The target was the hydrogenase maturation factor HypA: MHELSVARALLRQVERLAGEHRALAVRGVTVRIGPLSGVEPGLLARAFPRAAAGSVADGAELRIESVPVRVHCEDCGAEGEAAPNRLACPACGSLNTRLAGGDEMLLVSLELETSDV

The starting binder was a nanobody, numbered sequentially along the chain shown: QVQLAETGGGLVQPGGARTLSCAASESISKIYVMGWYRQAPGKPRELVAEITKKDETYYGDSLKGRFTISRDNAANTVNLQMNNLAPEDTALYYCNAIIWRRGTLNQYWGQGTQVTVSS

All structures and changes in binding were computed, not measured.

## Step 1: W100S and N106G

In the binder's CDR3 loop, Trp100 became serine and Asn106 became glycine. Neither had known contacts, because the starting design could not be placed reliably on HypA. Predicted binding was weaker, and the edits were dropped. The variant's placement was also uncertain, so no contact explained the loss.

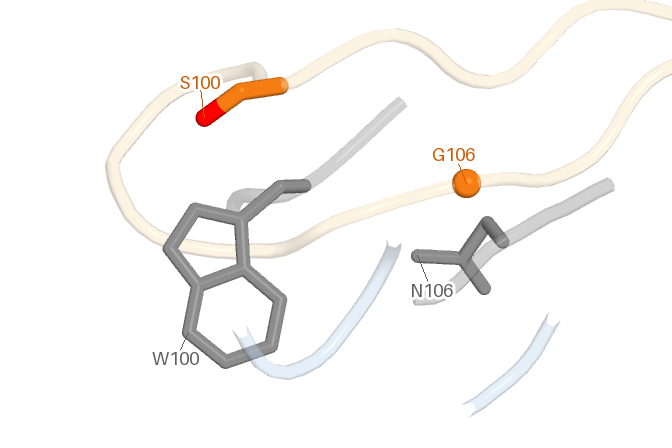
W100S and N106G, with the old binder laid onto the new pose, old side chains gray and new ones orange; target residues, blue elsewhere, were too distant to draw. Throughout, dashed lines are the polar contacts of just the one model drawn; the text follows the consensus of the predictions, so the two can differ.

## Step 2: I98D and Q107E

Acidic side chains replaced Ile98 and Gln107 in CDR3, whose partners were unknown. The variant underperformed the starting design in silico and was discarded. It had no trustworthy pose, and either edit could have been responsible.

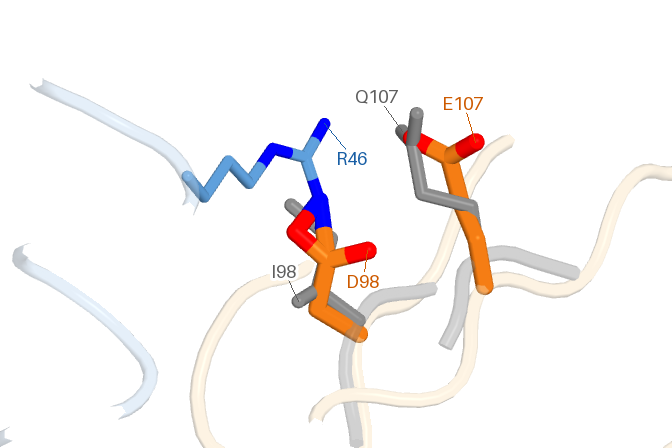
Q107E and I98D with target Arg46, the old binder laid onto the new pose.

## Step 3: Y32R and L105Y

Tyr32 in CDR1 became arginine, while Leu105 in CDR3 became the bulkier tyrosine. Neither had an established contact. This design was expected to be a weaker binder than the start and was not kept. Its docking remained unresolved, and the two effects could not be separated.

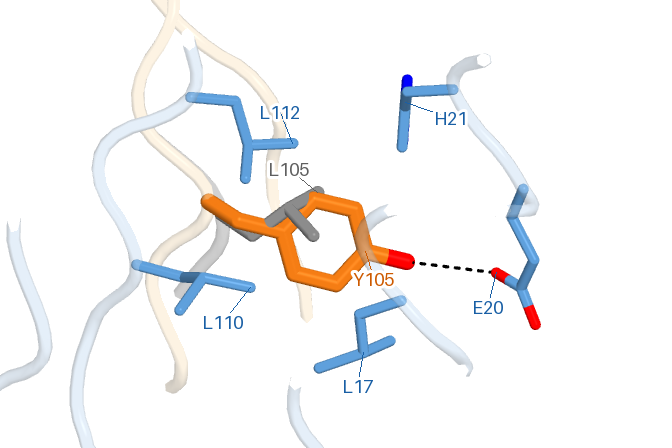
L105Y with target Leu17, Glu20, His21, Leu110 and Leu112.

## Step 4: T52N

Thr52 in CDR2, with no known partner, became asparagine. Predicted binding was about the same, so the start remained the best design so far. Both residues are small and polar, which may explain the tolerance, though no reliable pose emerged.

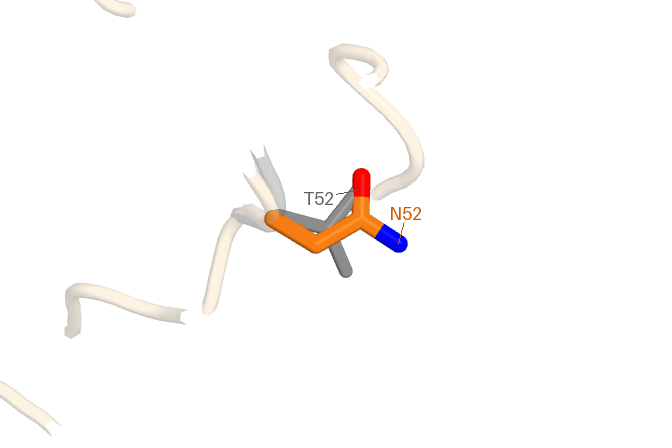
T52N, the old binder laid onto the new pose, with no target residue near enough to draw.

## Step 5: Y58R

Positively charged arginine replaced Tyr58, an aromatic CDR2 residue whose contacts were undefined. The variant underperformed the start in silico, and tyrosine stayed. The modelled complex was too uncertain to suggest why.

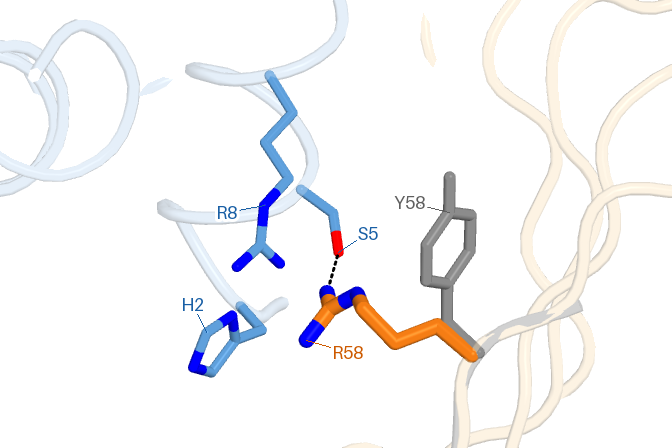
Y58R with target His2, Ser5 and Arg8, the old binder laid onto the new pose.

## Step 6: L105H

Binder Leu105, still without assigned contacts, became the more polar histidine. Predicted binding weakened, and the edit was rejected. There was no dependable pose, but this lone substitution suggested that the position preferred an aliphatic side chain.

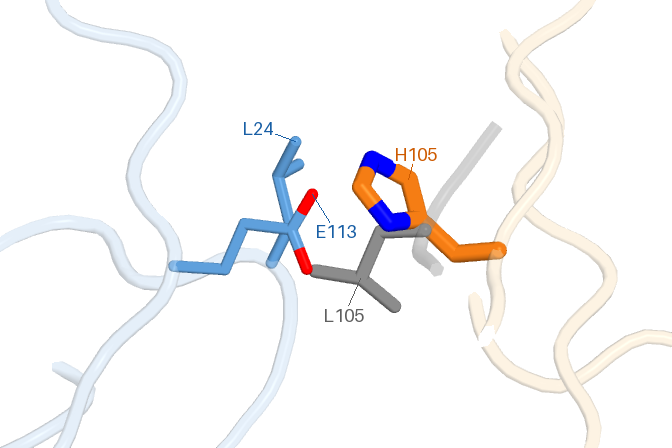
L105H with target Leu24 and Glu113, the old binder laid onto the new pose.

## Step 7: Q107G

Binder Gln107, which had no defined partner, lost its side chain. The result was expected to be a weaker binder than the start and was set aside. Glycine may have made CDR3 too flexible, although the uncertain structure could not confirm this.

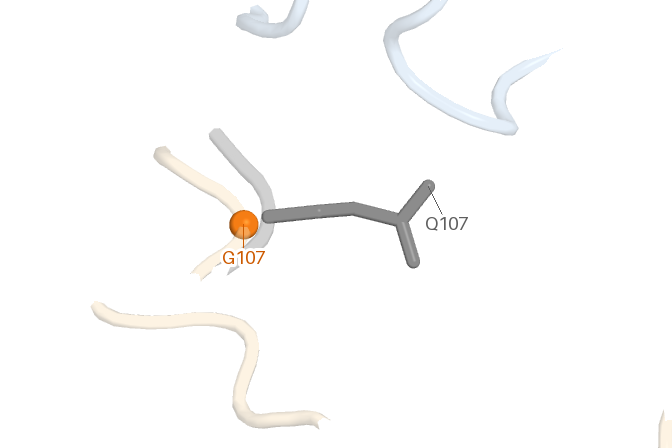
Q107G, the old binder laid onto the new pose, with no target residue within drawing range.

## Step 8: E50R and L105V

This step reversed the charge of Glu50 in CDR2 and shortened Leu105 in CDR3, both without known contacts. The pair underperformed the start in silico and was dropped. With the binder still unplaced, neither edit could be singled out.

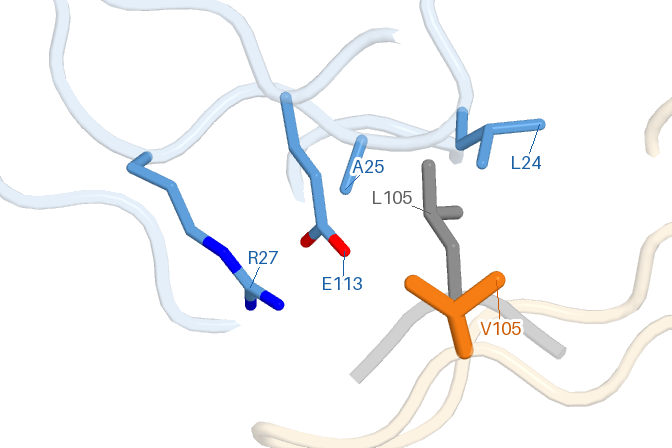
L105V with target Leu24, Ala25, Arg27 and Glu113, the old binder laid onto the new pose.

## Step 9: K30R and N106G

Lys30 in CDR1 became arginine and Asn106 in CDR3 became glycine; what either touched was unknown. Predicted binding was weaker, leaving the start as the best design so far. No credible pose appeared. Both variants containing N106G had lost ground, but that edit was never tested alone.

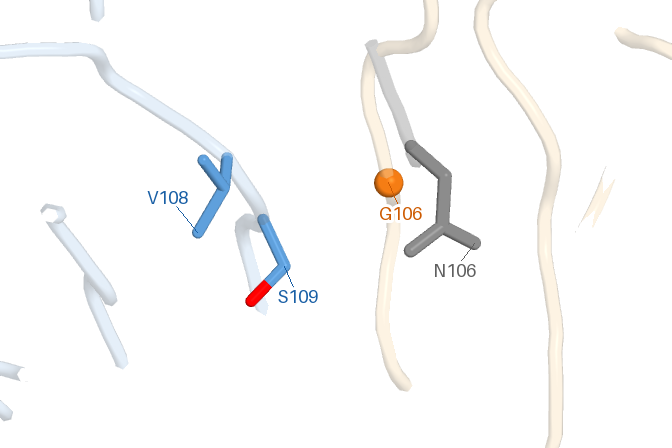
N106G with target Val108 and Ser109.

## Step 10: L105I and Q107L

In CDR3, Leu105 became isoleucine and polar Gln107 became hydrophobic leucine. Neither had established contacts. The variant outperformed the start in silico and became the best design so far, carrying both edits forward.

The binder now had a well-defined pose. Its Ile105 nestled against Leu17 and His21 on a target helix and Leu110 and Leu112 on a target strand. Binder Leu107 rested on the target's Leu107 and Val108. Backbone hydrogen bonds joined binder Ile105 to target Leu110, and binder Leu107 to target Val108.

This pattern suggested that CDR3 paired with the target strand like an extension of a beta sheet, with side chains covering the adjacent nonpolar surface. Beta-branched isoleucine favors an extended backbone, and leucine is easier to bury than glutamine. Either edit, or both, could have produced the gain.

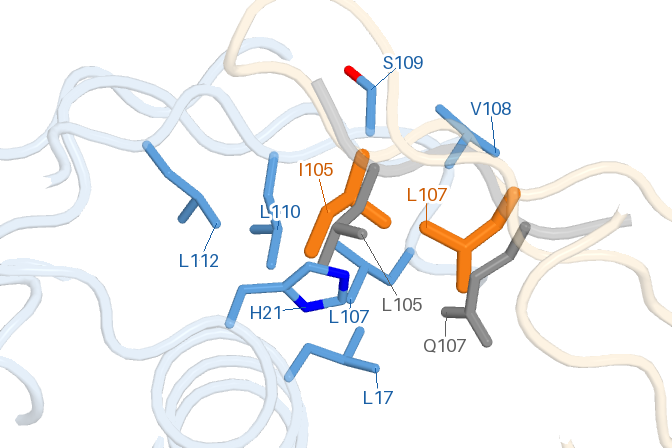
L105I and Q107L with target Leu17, His21, Leu107, Val108, Ser109, Leu110 and Leu112.

## Step 11: E50Q

Neutral glutamine replaced binder Glu50, which formed a salt bridge with target Arg16 but also sat near the negatively charged target Glu20. Predicted binding was essentially unchanged from the best design so far, and the edit was not kept. Gln50 only grazed Arg16. Losing an attraction and a repulsion together may have left little net effect.

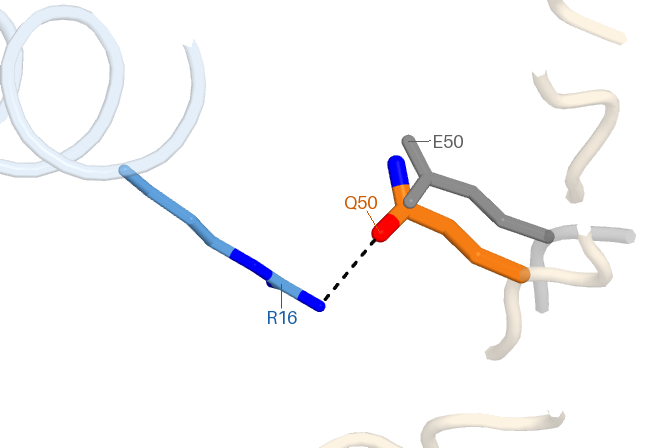
E50Q with target Arg16.

## Step 12: I105V

Binder Ile105, which lay against target Leu17, His21, Leu110 and Leu112, was trimmed to valine. The variant performed about equally in silico, so isoleucine stayed.

Val105 lost the packing against Leu17 and Leu110, but still touched His21 and Leu112 and kept the backbone hydrogen bond to Leu110. A smaller beta-branched residue apparently sufficed, perhaps because the strand pairing survived.

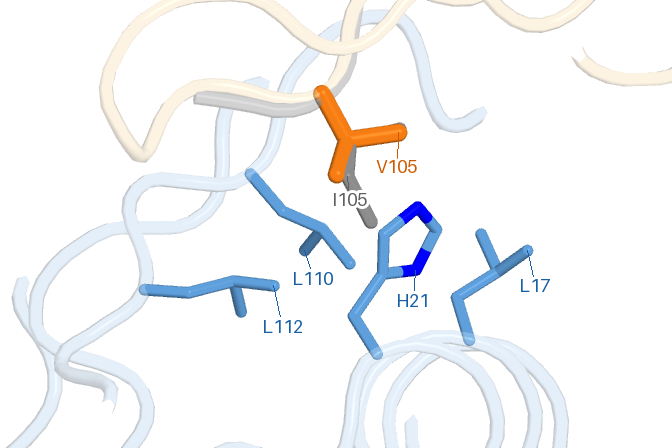
I105V with target Leu17, His21, Leu110 and Leu112.

## Step 13: T104Y

Thr104 in CDR3, in light contact with target Leu110 and Glu111, became tyrosine. This design was expected to be a weaker binder than the best design so far and was discarded. It could no longer be placed reliably. The large ring may have fitted poorly beside the paired strands.

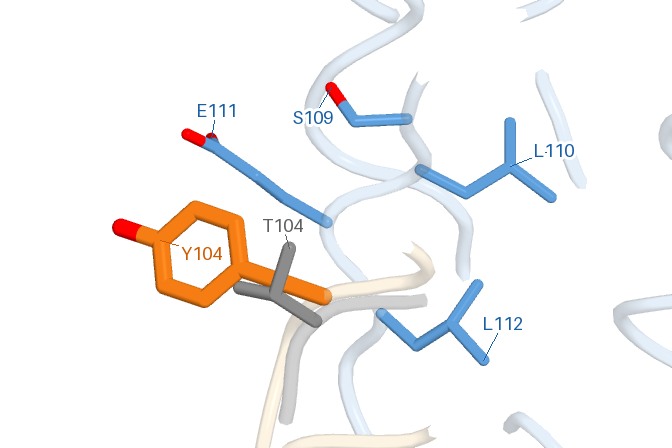
T104Y laid onto the earlier design's pose, with target Ser109, Leu110, Glu111 and Leu112.

## Step 14: T104L

The same binder threonine, brushing target Leu110 and Glu111, next became leucine. Predicted binding was weaker, and Thr104 was retained. The pose again became uncertain. Both replacements were larger than threonine and lacked its beta branch, suggesting that a compact, strand-favoring residue mattered more here than its light contacts implied.

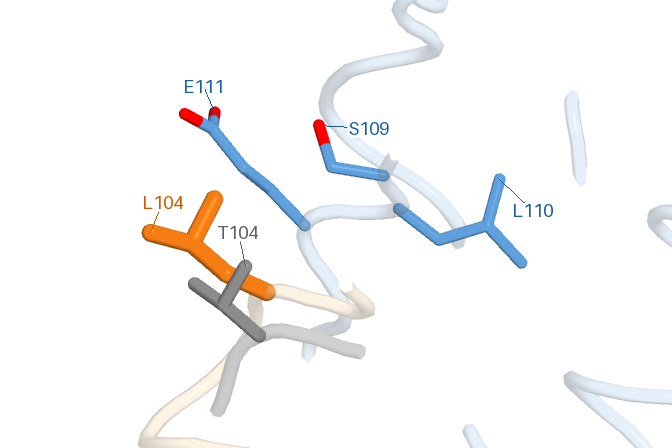
T104L laid onto the earlier design's pose, with target Ser109, Leu110 and Glu111.

## Step 15: E50Y

Tyrosine replaced binder Glu50, the salt-bridge partner of target Arg16 and a neighbor of target Glu20. In silico, the variant roughly matched the best design so far and was not adopted. Tyr50 made no consistent contact with HypA. Together with E50Q, this implied that the position contributed little overall.

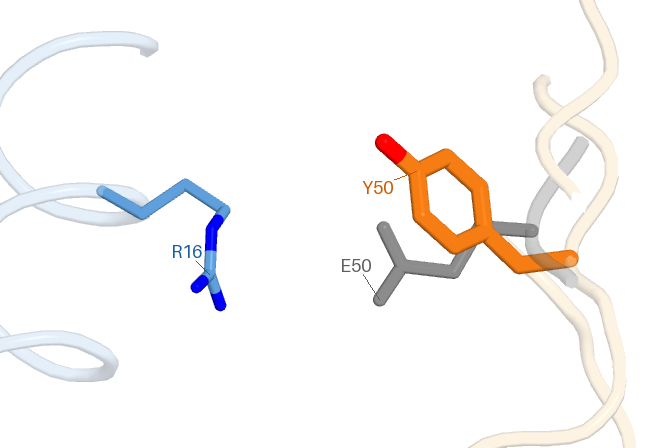
E50Y with target Arg16.

## Step 16: G103R

Gly103 in CDR3, whose backbone hydrogen-bonded to that of target Leu112, became arginine. Predicted binding was stronger, and the edit joined L105I and Q107L in the best design so far.

Arg103 kept the same backbone bond and added no contact at this stage, so the contacts did not explain the gain. One possibility was that replacing flexible glycine steadied the paired segment.

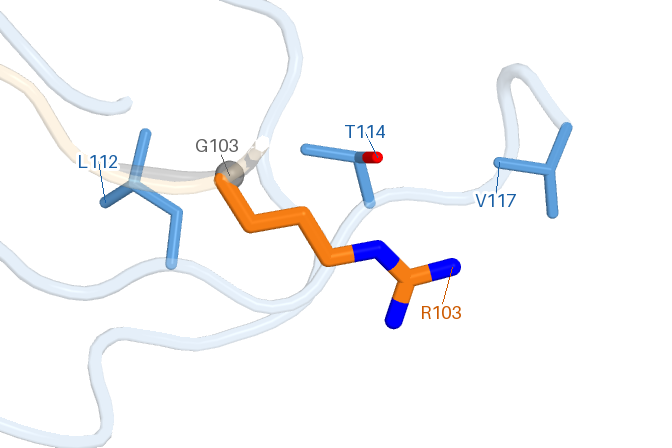
G103R with target Leu112, Thr114 and Val117.

## Step 17: Y58R

Tyr58 in CDR2, which had no persistent contact with the target, became arginine. The variant outperformed the best design so far in silico by a wide margin, and the edit was kept.

Arg58 sat near target Arg16, a pairing of like charges that could not itself explain the improvement. New contacts appeared elsewhere: binder Tyr32 hydrogen-bonded to target Glu20, and Gln39 in the binder's framework lay against target Asp103 and hydrogen-bonded to its backbone. The edit may have shifted how the nanobody settled onto HypA. The same substitution had weakened predicted binding in step 5, so its benefit appeared to depend on the CDR3 edits adopted since.

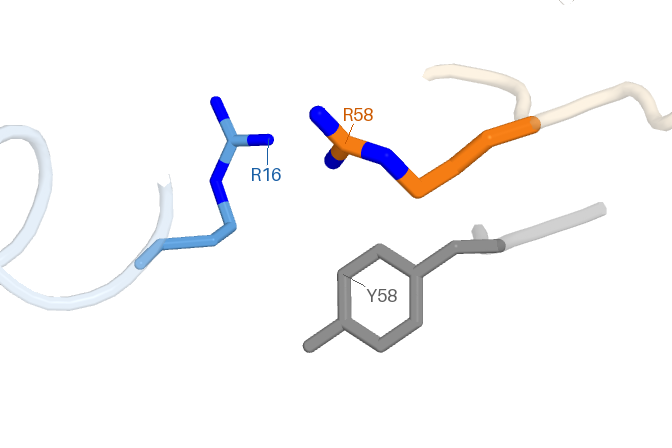
Y58R with target Arg16.

## What the predictions favored

The best design overall carried Y58R, G103R, L105I and Q107L. It had a confidently modelled interface and was expected to be a far stronger binder than the start.

Its sequence was: QVQLAETGGGLVQPGGARTLSCAASESISKIYVMGWYRQAPGKPRELVAEITKKDETRYGDSLKGRFTISRDNAANTVNLQMNNLAPEDTALYYCNAIIWRRRTINLYWGQGTQVTVSS

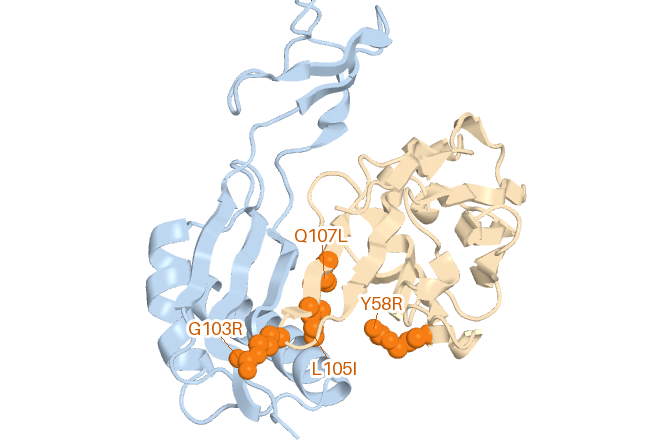
The whole final complex, with the target pale blue, the binder pale orange and side chains that differ from the start shown as orange spheres.

Above all, the predictions favored a CDR3 running along the target strand, with the backbones of binder residues 103, 105 and 107 bonded to target Leu112, Leu110 and Val108, respectively. Aliphatic side chains suited the nonpolar surface there: isoleucine or valine at binder position 105, alongside leucine at 107. Threonine was preferred at 104, where it finally lay against target Glu111. Arginine was preferred to glycine at 103, and in the final complex both it and binder Arg102 formed salt bridges with target Asp116.

Other contacts surrounded this core, though none was tested in isolation. On the target helix, binder Trp100 covered Glu20 and His21, binder Tyr32 hydrogen-bonded to Glu20, and the backbone of binder Arg101 bonded to His21. From the framework, Arg45 and Trp109 met target Leu106, Leu92 met target Ala100, and Gln39 and Gln114 hydrogen-bonded to target Asp103 and Arg98, respectively.

In CDR2, position 50 tolerated glutamine or tyrosine, while arginine at 58 was favored only with the edited CDR3. The predictions argued against bulky replacements at binder position 104 and, on less certain evidence from the starting design, against histidine at 105 or glycine at 107.